The target is a CheW-like domain-containing protein from Spirochaetota.

Target sequence: MANAGGLNKKAKVENDDLLKLVTFQLGEELYGVEIMDVDQIVRVQDVRPIPNAPYYVEGIFNLRSEIIPVISLHKRFHIKKASLDEGDEFLGGFIIIKVENNKIGIIIDRVARVVDVKKEEIQPPPQMIAGIGAEYINGVARRDPGYLIILDIHRLFNPKELQKITNL

Starting binder sequence: MKEFSLEIRMMAADIFIARFKGDMDRGDELMQEAREQGDYYPVIEVLVYLFAEKQEAGGNMTDEEFDAFMEAVRERFLEEDRQ

Co-folded model of the target and the binder:
Amino acid sequence: MANAGGLNKKAKVENDDLLKLVTFQLGEELYGVEIMDVDQIVRVQDVRPIPNAPYYVEGIFNLRSEIIPVISLHKRFHIKKASLDEGDEFLGGFIIIKVENNKIGIIIDRVARVVDVKKEEIQPPPQMIAGIGAEYINGVARRDPGYLIILDIHRLFNPKELQKITNL
Amino acid sequence: MKEFSLEIRMMAADIFIARFKGDMDRGDELMQEAREQGDYYPVIEVLVYLFAEKQEAGGNMTDEEFDAFMEAVRERFLEEDRQ
């Protein structure tokens, strides 16, 4: 049992053998980020473009008094957006993640579900998968069919660089 | 969803409604309450589930369709809790 002073801080402690992921679709593949890094998921909203921002920065949107940069991994990694049936264009959204106390929105094609993955089932990524270098991937887990690509958002995003963009 | 208390499930529903209707301040107040109660991640998990369910129910809902969708969700939560 953990120390008494820290017990309630671990009231929702997951099994150390499990990784709880929020999963979503980008193009043809399924991706995941750890649920502890997720702030919220919001429906697609208009973003304000930022002049001279990197091409994969779609812009910003104002969530109350927070200005949140919106990032297209489709553009950054050359992922073709998923083909959507008529009426499905509203399935997408922004997943808002927290990196070092900064919020970043990622455009997603659709939300899938929350899954628990045993850490022993996570394989090292190949050198590149779906146009994404292994340095941005914590691992892959087999799914039937296909794979779940687990992103390392802490290596994928530099929040100080993005914050400078939003403040300009 | 039955592995989460009715309180957690209803709080998530309230947040989902607030965000859909653009009342982001209300949604944030409720998320902060969830954090203070130690329920932050369970609430997020239910929110992901609700987002996915709405996604499966169809894309462009009118306000009336969304209200009916959420009423059905709340009724299901209450029924599950009585079991």
């Amino acid at each position: 049992m953990a120390n008494a002073g820290g017990l309630n801080k671990k009231a929702k402690v997951e099994n150390d053998d499990l990784l709880k992921l929020v999963t979503f679709q980008l193009g043809e593949e399924l991706y995941g980020v750890e649920i502890m890094d997720v702030d919220q998921i919001v429906r697609v909203q208009d973003v304000r473009p930022i002049p001279n921002a990197p091409y994969y920065v779609e812009g910003i949107f104002n969530l109350r008094s927070e200005i949140i940069p919106v990032i297209s991994l489709h553009k950054r990694f050359h992922i073709k957006k998923a083909s959507l049936d008529e009426g499905d264009e509203f399935l997408g959204g922004f997943i808002i993640i927290k990196v070092e106390n900064n919020k970043i929105g990622i455009i997603i094609d659709r939300v899938a579900r929350v899954v628990d993955v045993k850490k022993e089932e996570i394989q090292p990524p190949p050198q590149m998968i779906a146009g994404i270098g292994a340095e941005y991937i914590n691992g892959v887990a087999r799914r039937d069919p296909g794979y779940l690509i687990i992103l390392d958002i802490h290596r994928l995003f530099n929040p100080k660089e993005l914050q400078k963009i939003t403040n300009l | 969803m039955k592995e989460f208390s009715l309180e957690i499930r209803m709080m998530a529903a309230d947040i989902f409604i607030a965000r859909f209707k653009g009342d982001m301040d209300r949604g944030d107040e409720l998320m902060q309450e969830a954090r203070e109660q130690g329920d932050y991640y369970p609430v997020i998990e239910v929110l992901v589930y609700l987002f996915a369910e709405k996604q499966e129910a169809g894309g462009n809902m009118t306000d009336e369709e969304f209200d009916a969708f959420m009423e059905a969700v709340r009724e299901r939560f209450l029924e599950e809790d009585r079991q």

All structures here are predictions, and the effect of each replacement on binding is likewise computed rather than measured.

What does F20Y/E45V do to the starting binder?

Computed binding goes down sharply. In the parent sequence, F20 on helix 1 rests against target R43, while E45 on helix 3 forms a salt bridge with target K20 and touches V114. The variant cannot be placed reliably on the target. Valine cannot supply the charge pairing, a plausible cost, but either replacement could be responsible.

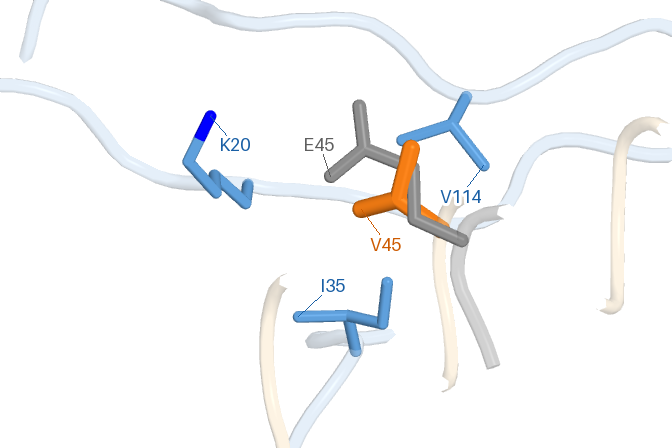
E45V is shown with target K20, I35 and V114, with the old side chain gray, the new one orange and the target's residues blue. The close-ups each come from a single predicted structure, whose polar contacts are dashed; the discussion ignores those that don't recur across predictions.

How does D39K/A52W, a pair on helix 3, fare?

This design ranks far worse. Binder D39 has no consistent partner, and A52 only grazes target V111 and A112. Tryptophan may be too large for that space, or the charge reversal may be harmful. Without a dependable model of the new complex, the cause stays open.

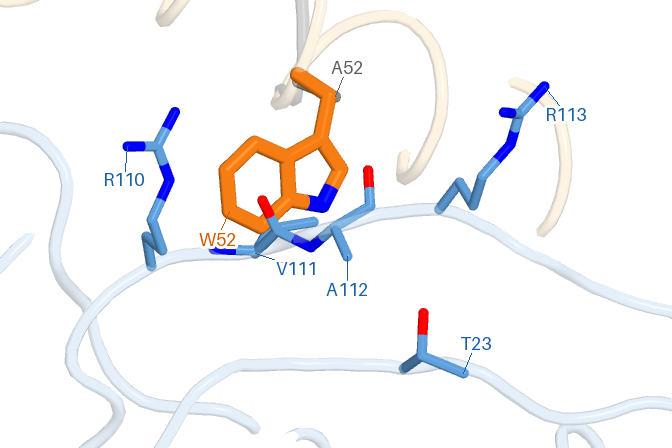
A52W is overlaid on the parent's pose, near target R110, V111, A112 and R113.

What happens with D28W/Q55I?

Predicted binding falls a long way. Binder D28, on helix 2, makes a salt bridge to target R64. Q55, on helix 3, lies against target L91, R110 and V111 and hydrogen-bonds to the V111 backbone. The hydrophobic replacements remove an acid and an amide together, and no clear binding arrangement emerges, so their effects cannot be separated.

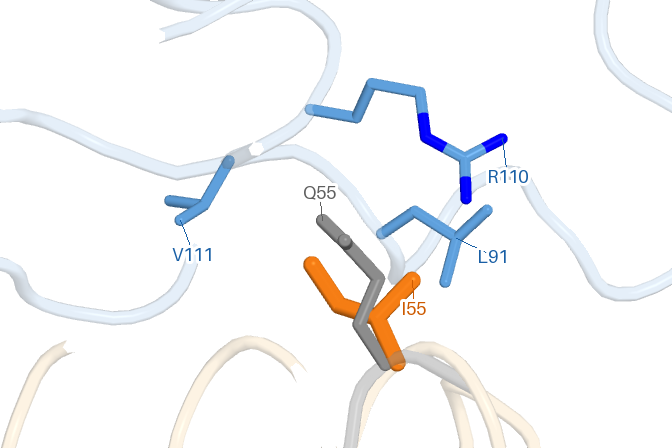
Q55I is superimposed on the parent's pose beside target L91, R110 and V111.

Where does V48S/Q55L rank?

Far below the parent sequence. Binder V48, in the middle of helix 3, nestles against target V22, R113 and V114, a largely nonpolar strand surface that a small, polar serine probably covers poorly. Leucine at 55 also lacks glutamine's hydrogen-bonding group. The variant's placement is uncertain, and neither replacement can be blamed alone.

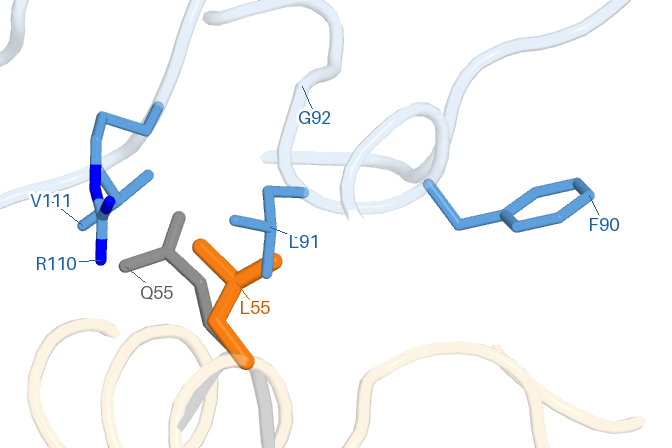
Q55L is laid onto the parent's pose near target F90, L91, R110 and V111.

And Q55D by itself?

Computed binding drops steeply, and the model no longer settles on a complex. Aspartate is shorter than glutamine, carries a negative charge and cannot donate a side-chain hydrogen bond. In this parent sequence, it may be unable to make up for glutamine's contacts with target L91, R110 and V111.

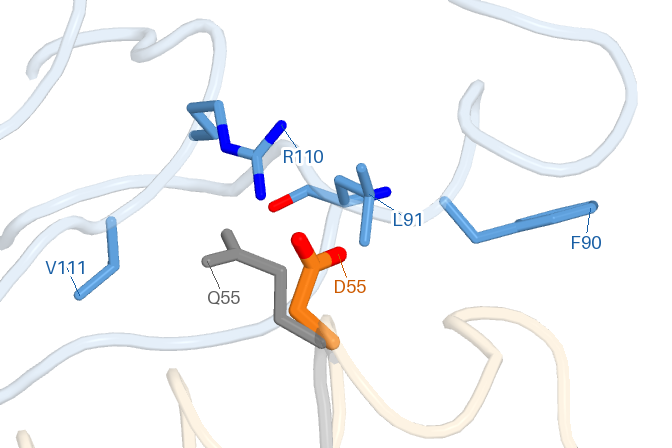
Q55D is overlaid on the parent's pose with target F90, L91, R110 and V111.

What is the effect of Y40Q, near the start of helix 3?

The design ranks far better and becomes the parent sequence. Tyrosine only brushes target V38, D39 and K98, whereas glutamine hydrogen-bonds to the backbone of V38 and D39. A slim polar side chain seems to suit this exposed backbone better than a ring. The binder also shifts: its R19 reaches target V42, and its M24 leaves target R64 and picks up V42 and Q45.

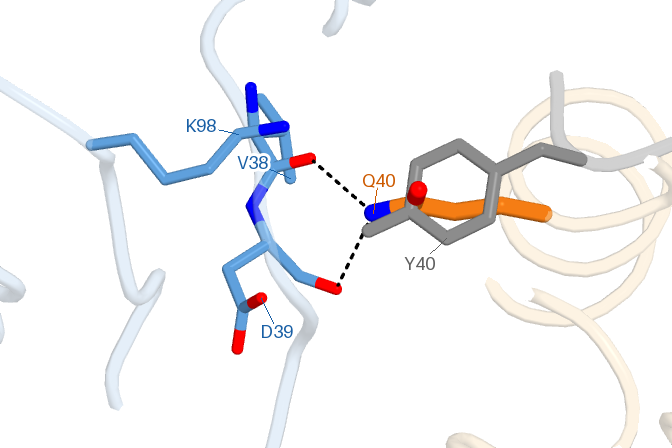
Y40Q appears beside target V38, D39 and K98.

How does the binder respond to V48Y?

Its computed binding goes down a great deal. Valine sits against target V111, R113 and V114. Tyrosine keeps these and adds V22, I41 and A112, but binder I44 loses touch with target V38. The ring may wedge the helix away from its neighboring contacts, so touching more residues need not mean fitting better.

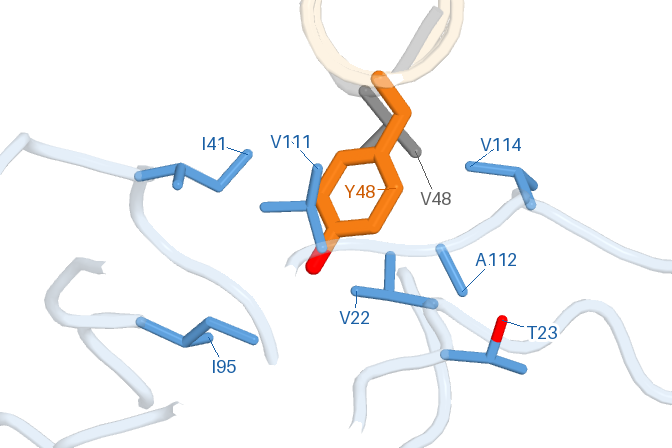
V48Y is shown among target V22, I41, V111, A112 and V114.

Does F16I, on helix 1, make a difference?

The ranking stays about the same, and the replacement is not kept. Neither phenylalanine nor isoleucine engages the target consistently here, which probably explains why exchanging one hydrophobic side chain for another matters so little.

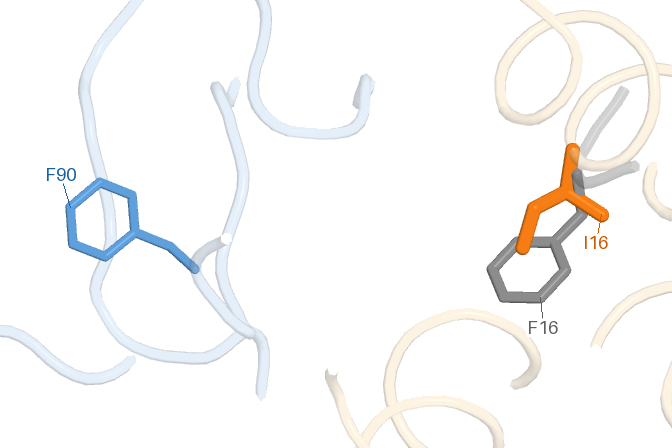
F16I is pictured with target F90.

What comes of Q55W?

Predicted binding holds roughly level, and Q55 stays in the parent sequence. Tryptophan gives up the hydrogen bond to the backbone of target V111 but still leans on L91 and R110. That bond appears dispensable in this setting, perhaps because the broad ring offers compensating surface.

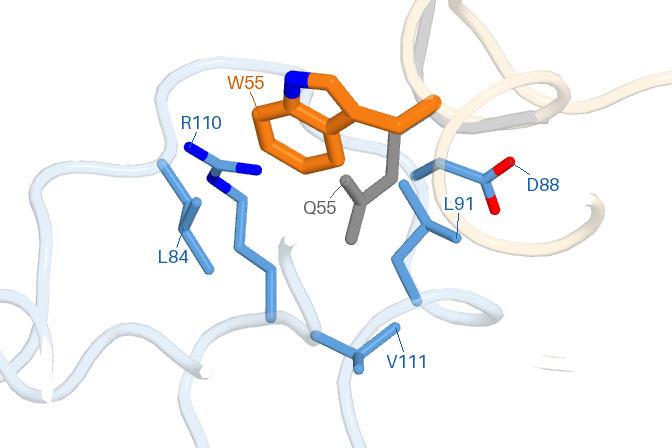
Q55W is drawn with target D88, L91, R110 and V111.

How does M24V/I44W compare with the parent sequence?

It ranks much worse. Binder M24, on helix 2, originally meets target V42, Q45 and L63, and I44, on helix 3, meets target I35 and V38. The variant docks differently, with V24 against target R43 and W44 against target I41 and V111. Shrinking one side chain while enlarging the other may spoil the original fit, though their separate roles are unknown.

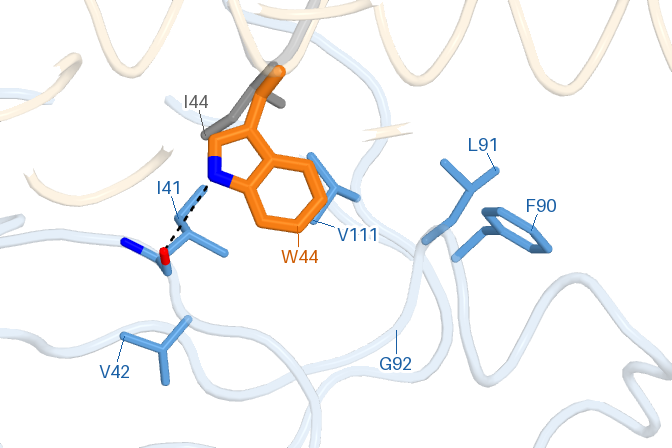
I44W is shown near target I41, V42 and V111, with the parent binder laid onto the new pose.

What if the replacement is F51V?

Computed binding is essentially unchanged, and F51 is retained. From helix 3, the phenylalanine spans target I41, V42 and V111, while valine reaches only V111. The contacts do not explain why the smaller footprint costs so little.

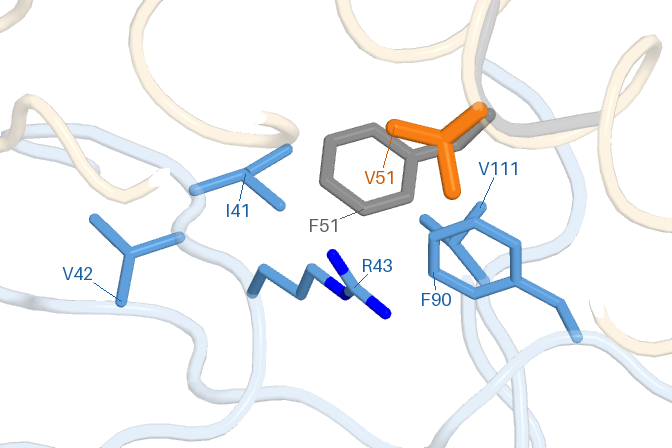
F51V appears with target I41, V42, R43 and V111.

Does exchanging aromatic rings with Y41W matter?

Yes, the design ranks worse. Both rings, early in helix 3, lie against I35 and M36 on a target helix. Tyrosine also hydrogen-bonds to target K98 and the M36 backbone, whereas tryptophan bonds to the I35 backbone instead. Since the hydrophobic partners are unchanged, tyrosine's particular polar contacts or its smaller size probably make the difference.

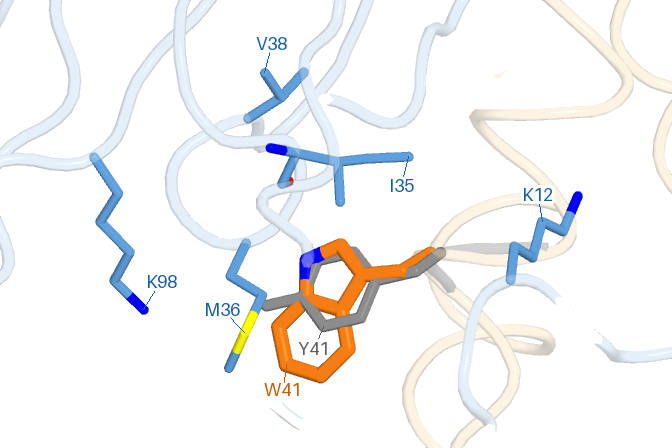
Y41W is seen alongside target I35, M36, V38 and K98.

What follows from I44R?

A large fall in computed binding. The binder's isoleucine covers the nonpolar side chains of target I35 and V38, and the arginine variant has no trustworthy docked structure. Burying a long, charged side chain against that patch would likely carry a heavy cost in lost hydration.

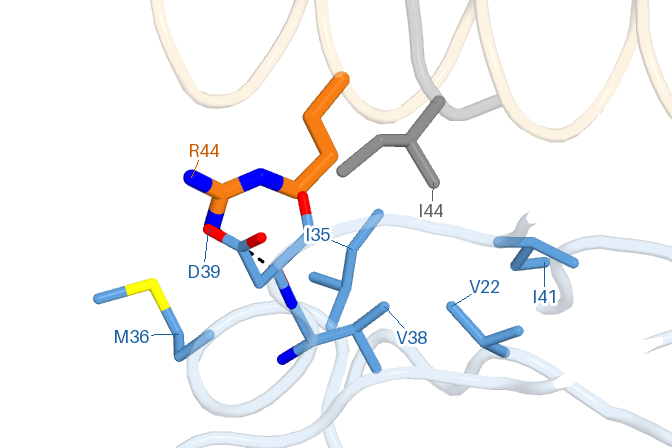
I44R is shown near target I35, M36, V38 and D39.

How does E45W turn out?

It ranks far worse, and its position on the target is unresolved. The binder's glutamate pairs with target K20 while touching V114. Tryptophan offers nonpolar surface but no negative charge. The same is true of valine in F20Y/E45V, which suggests that the salt bridge matters, although bulk may also count here.

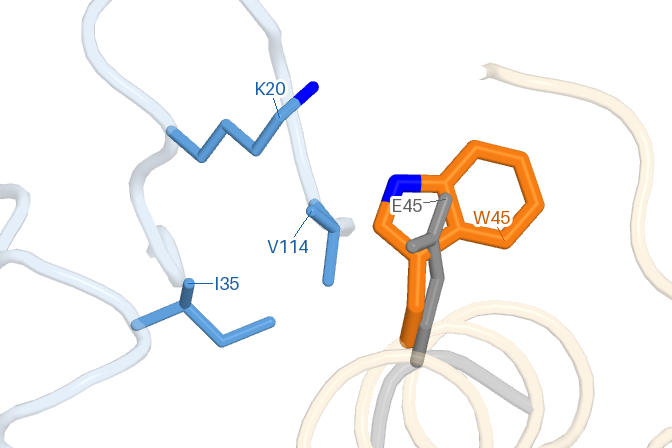
E45W is drawn beside target K20, I35 and V114.

What about Q40I in the binder?

Modelled binding goes down greatly, leaving no convincing complex. Isoleucine's branched hydrocarbon side chain cannot reproduce glutamine's hydrogen bonds to the backbone of target V38 and D39. Taken with the earlier tyrosine, this points to a preference for a flexible, polar residue at binder position 40.

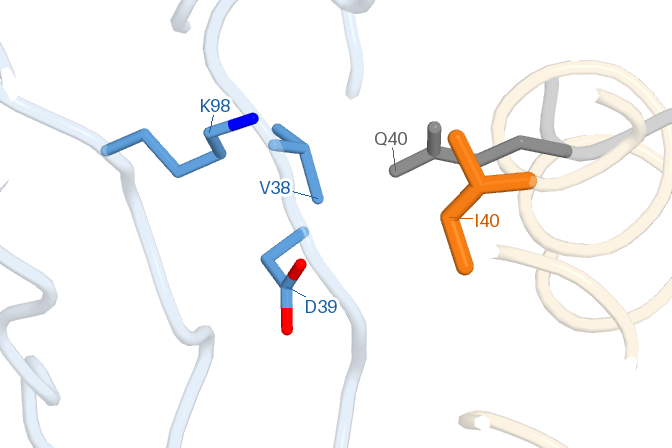
Q40I is pictured with target V38, D39 and K98.

What do the paired replacements R35K/Q40E do?

Computed binding goes up, and both enter the parent sequence. On helix 2, lysine preserves arginine's salt bridge to target D39 without the close approach to the similarly charged target K103. Binder E40 trades glutamine's backbone hydrogen bonds for a salt bridge with target K98.

The binder shifts too, pairing its E56 with target R110. Its R19 loses target V42, its M24 loses target Q45, and a backbone hydrogen bond between its F20 and target R43 disappears. Better charge matching may outweigh those losses, but neither replacement can be credited alone.

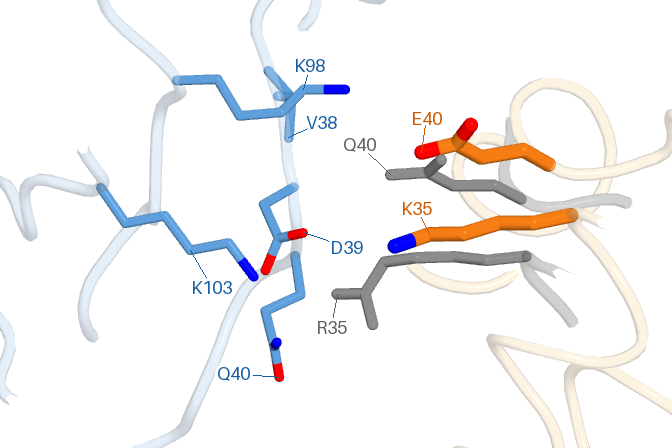
R35K/Q40E is shown with target V38, D39, Q40, K98 and K103.

Where does R19Q, on helix 1, leave the design?

It ranks better and is carried forward as the parent sequence. Arginine touches and hydrogen-bonds to target Q40. Glutamine instead bonds to the backbone of target I41 and R43 and lies along V42 and R43. Its amide, both a donor and an acceptor, seems well matched to this stretch of backbone. As the binder resettles, its M24 gains target R43 and Q45, and its D25 bonds to the backbone of target R64. Binder E40 loses the bridge to target K98, so that pairing is apparently not essential.

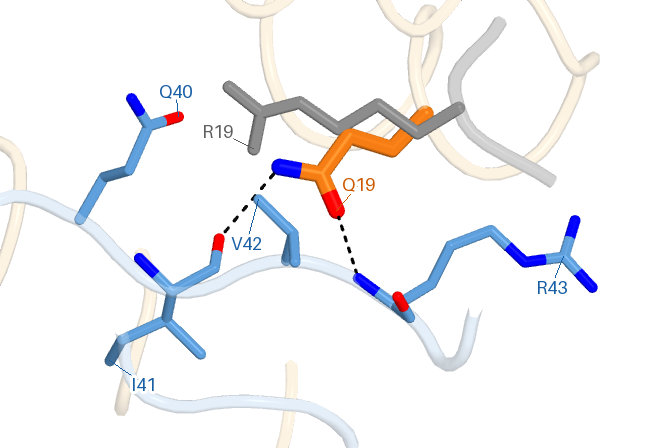
R19Q appears next to target Q40, I41, V42 and R43.

What does Q55D do in this parent sequence?

Computed binding hardly moves, and Q55 is kept. Glutamine contacts target R110 and V111 and bonds to the V111 backbone, while aspartate turns to target L91, touching it and bonding to its backbone. Binder F20, F51 and K54 also gather against L91. These contacts may compensate for a replacement that is very costly in the starting binder, a reminder that an outcome depends on the surrounding sequence.

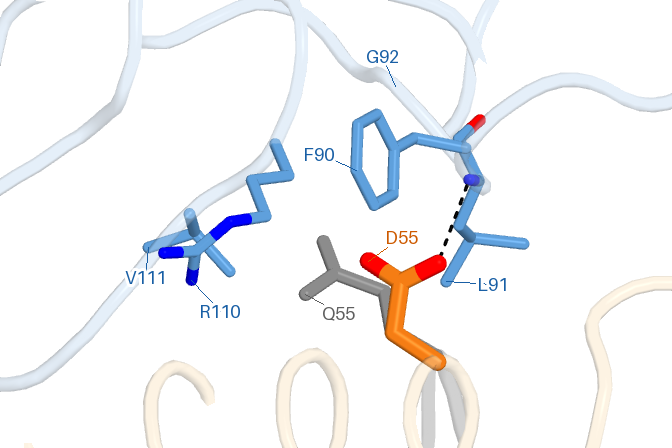
Q55D is drawn with target F90, L91, G92, R110 and V111.

Which design ranks best overall?

The one carrying R19Q/R35K/Y40E relative to the starting binder, which it far surpasses in computed binding.

Its sequence: MKEFSLEIRMMAADIFIAQFKGDMDRGDELMQEAKEQGDEYPVIEVLVYLFAEKQEAGGNMTDEEFDAFMEAVRERFLEEDRQ

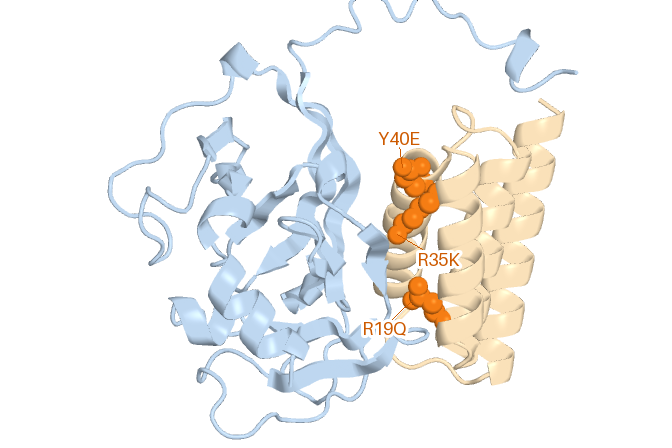
The whole final complex shows the target in pale blue and the binder in pale orange, with the side chains of R19Q/R35K/Y40E as orange spheres.

What does this target want from a binder?

The predictions favor a hydrophobic center on helix 3 with modestly sized side chains: I44 against target I35 and V38, and V48 against target I41, V111, R113 and V114. Beside them, they favor tyrosine at binder position 41, which covers target I35 and M36 while making hydrogen bonds, and glutamate at 45, opposite target K20.

Around that center, they favor flexible polar residues: glutamine at binder position 19 for the backbone of target I41 and R43, and at 40 either glutamine or, together with K35, glutamate. On helix 2, the best model pairs K35 with target D39 and D28 with target R64, and sets M24 against target V42, R43 and Q45, although none of these binder positions is varied alone. Positions 16 and 51 tolerate the smaller hydrophobic residues tried, and tolerance at 55 depends on the rest of the binder.

The predictions disfavor tyrosine or isoleucine at binder position 40, tryptophan at 41, a positive charge at 44, loss of the acid at 45 and a bulky ring at 48.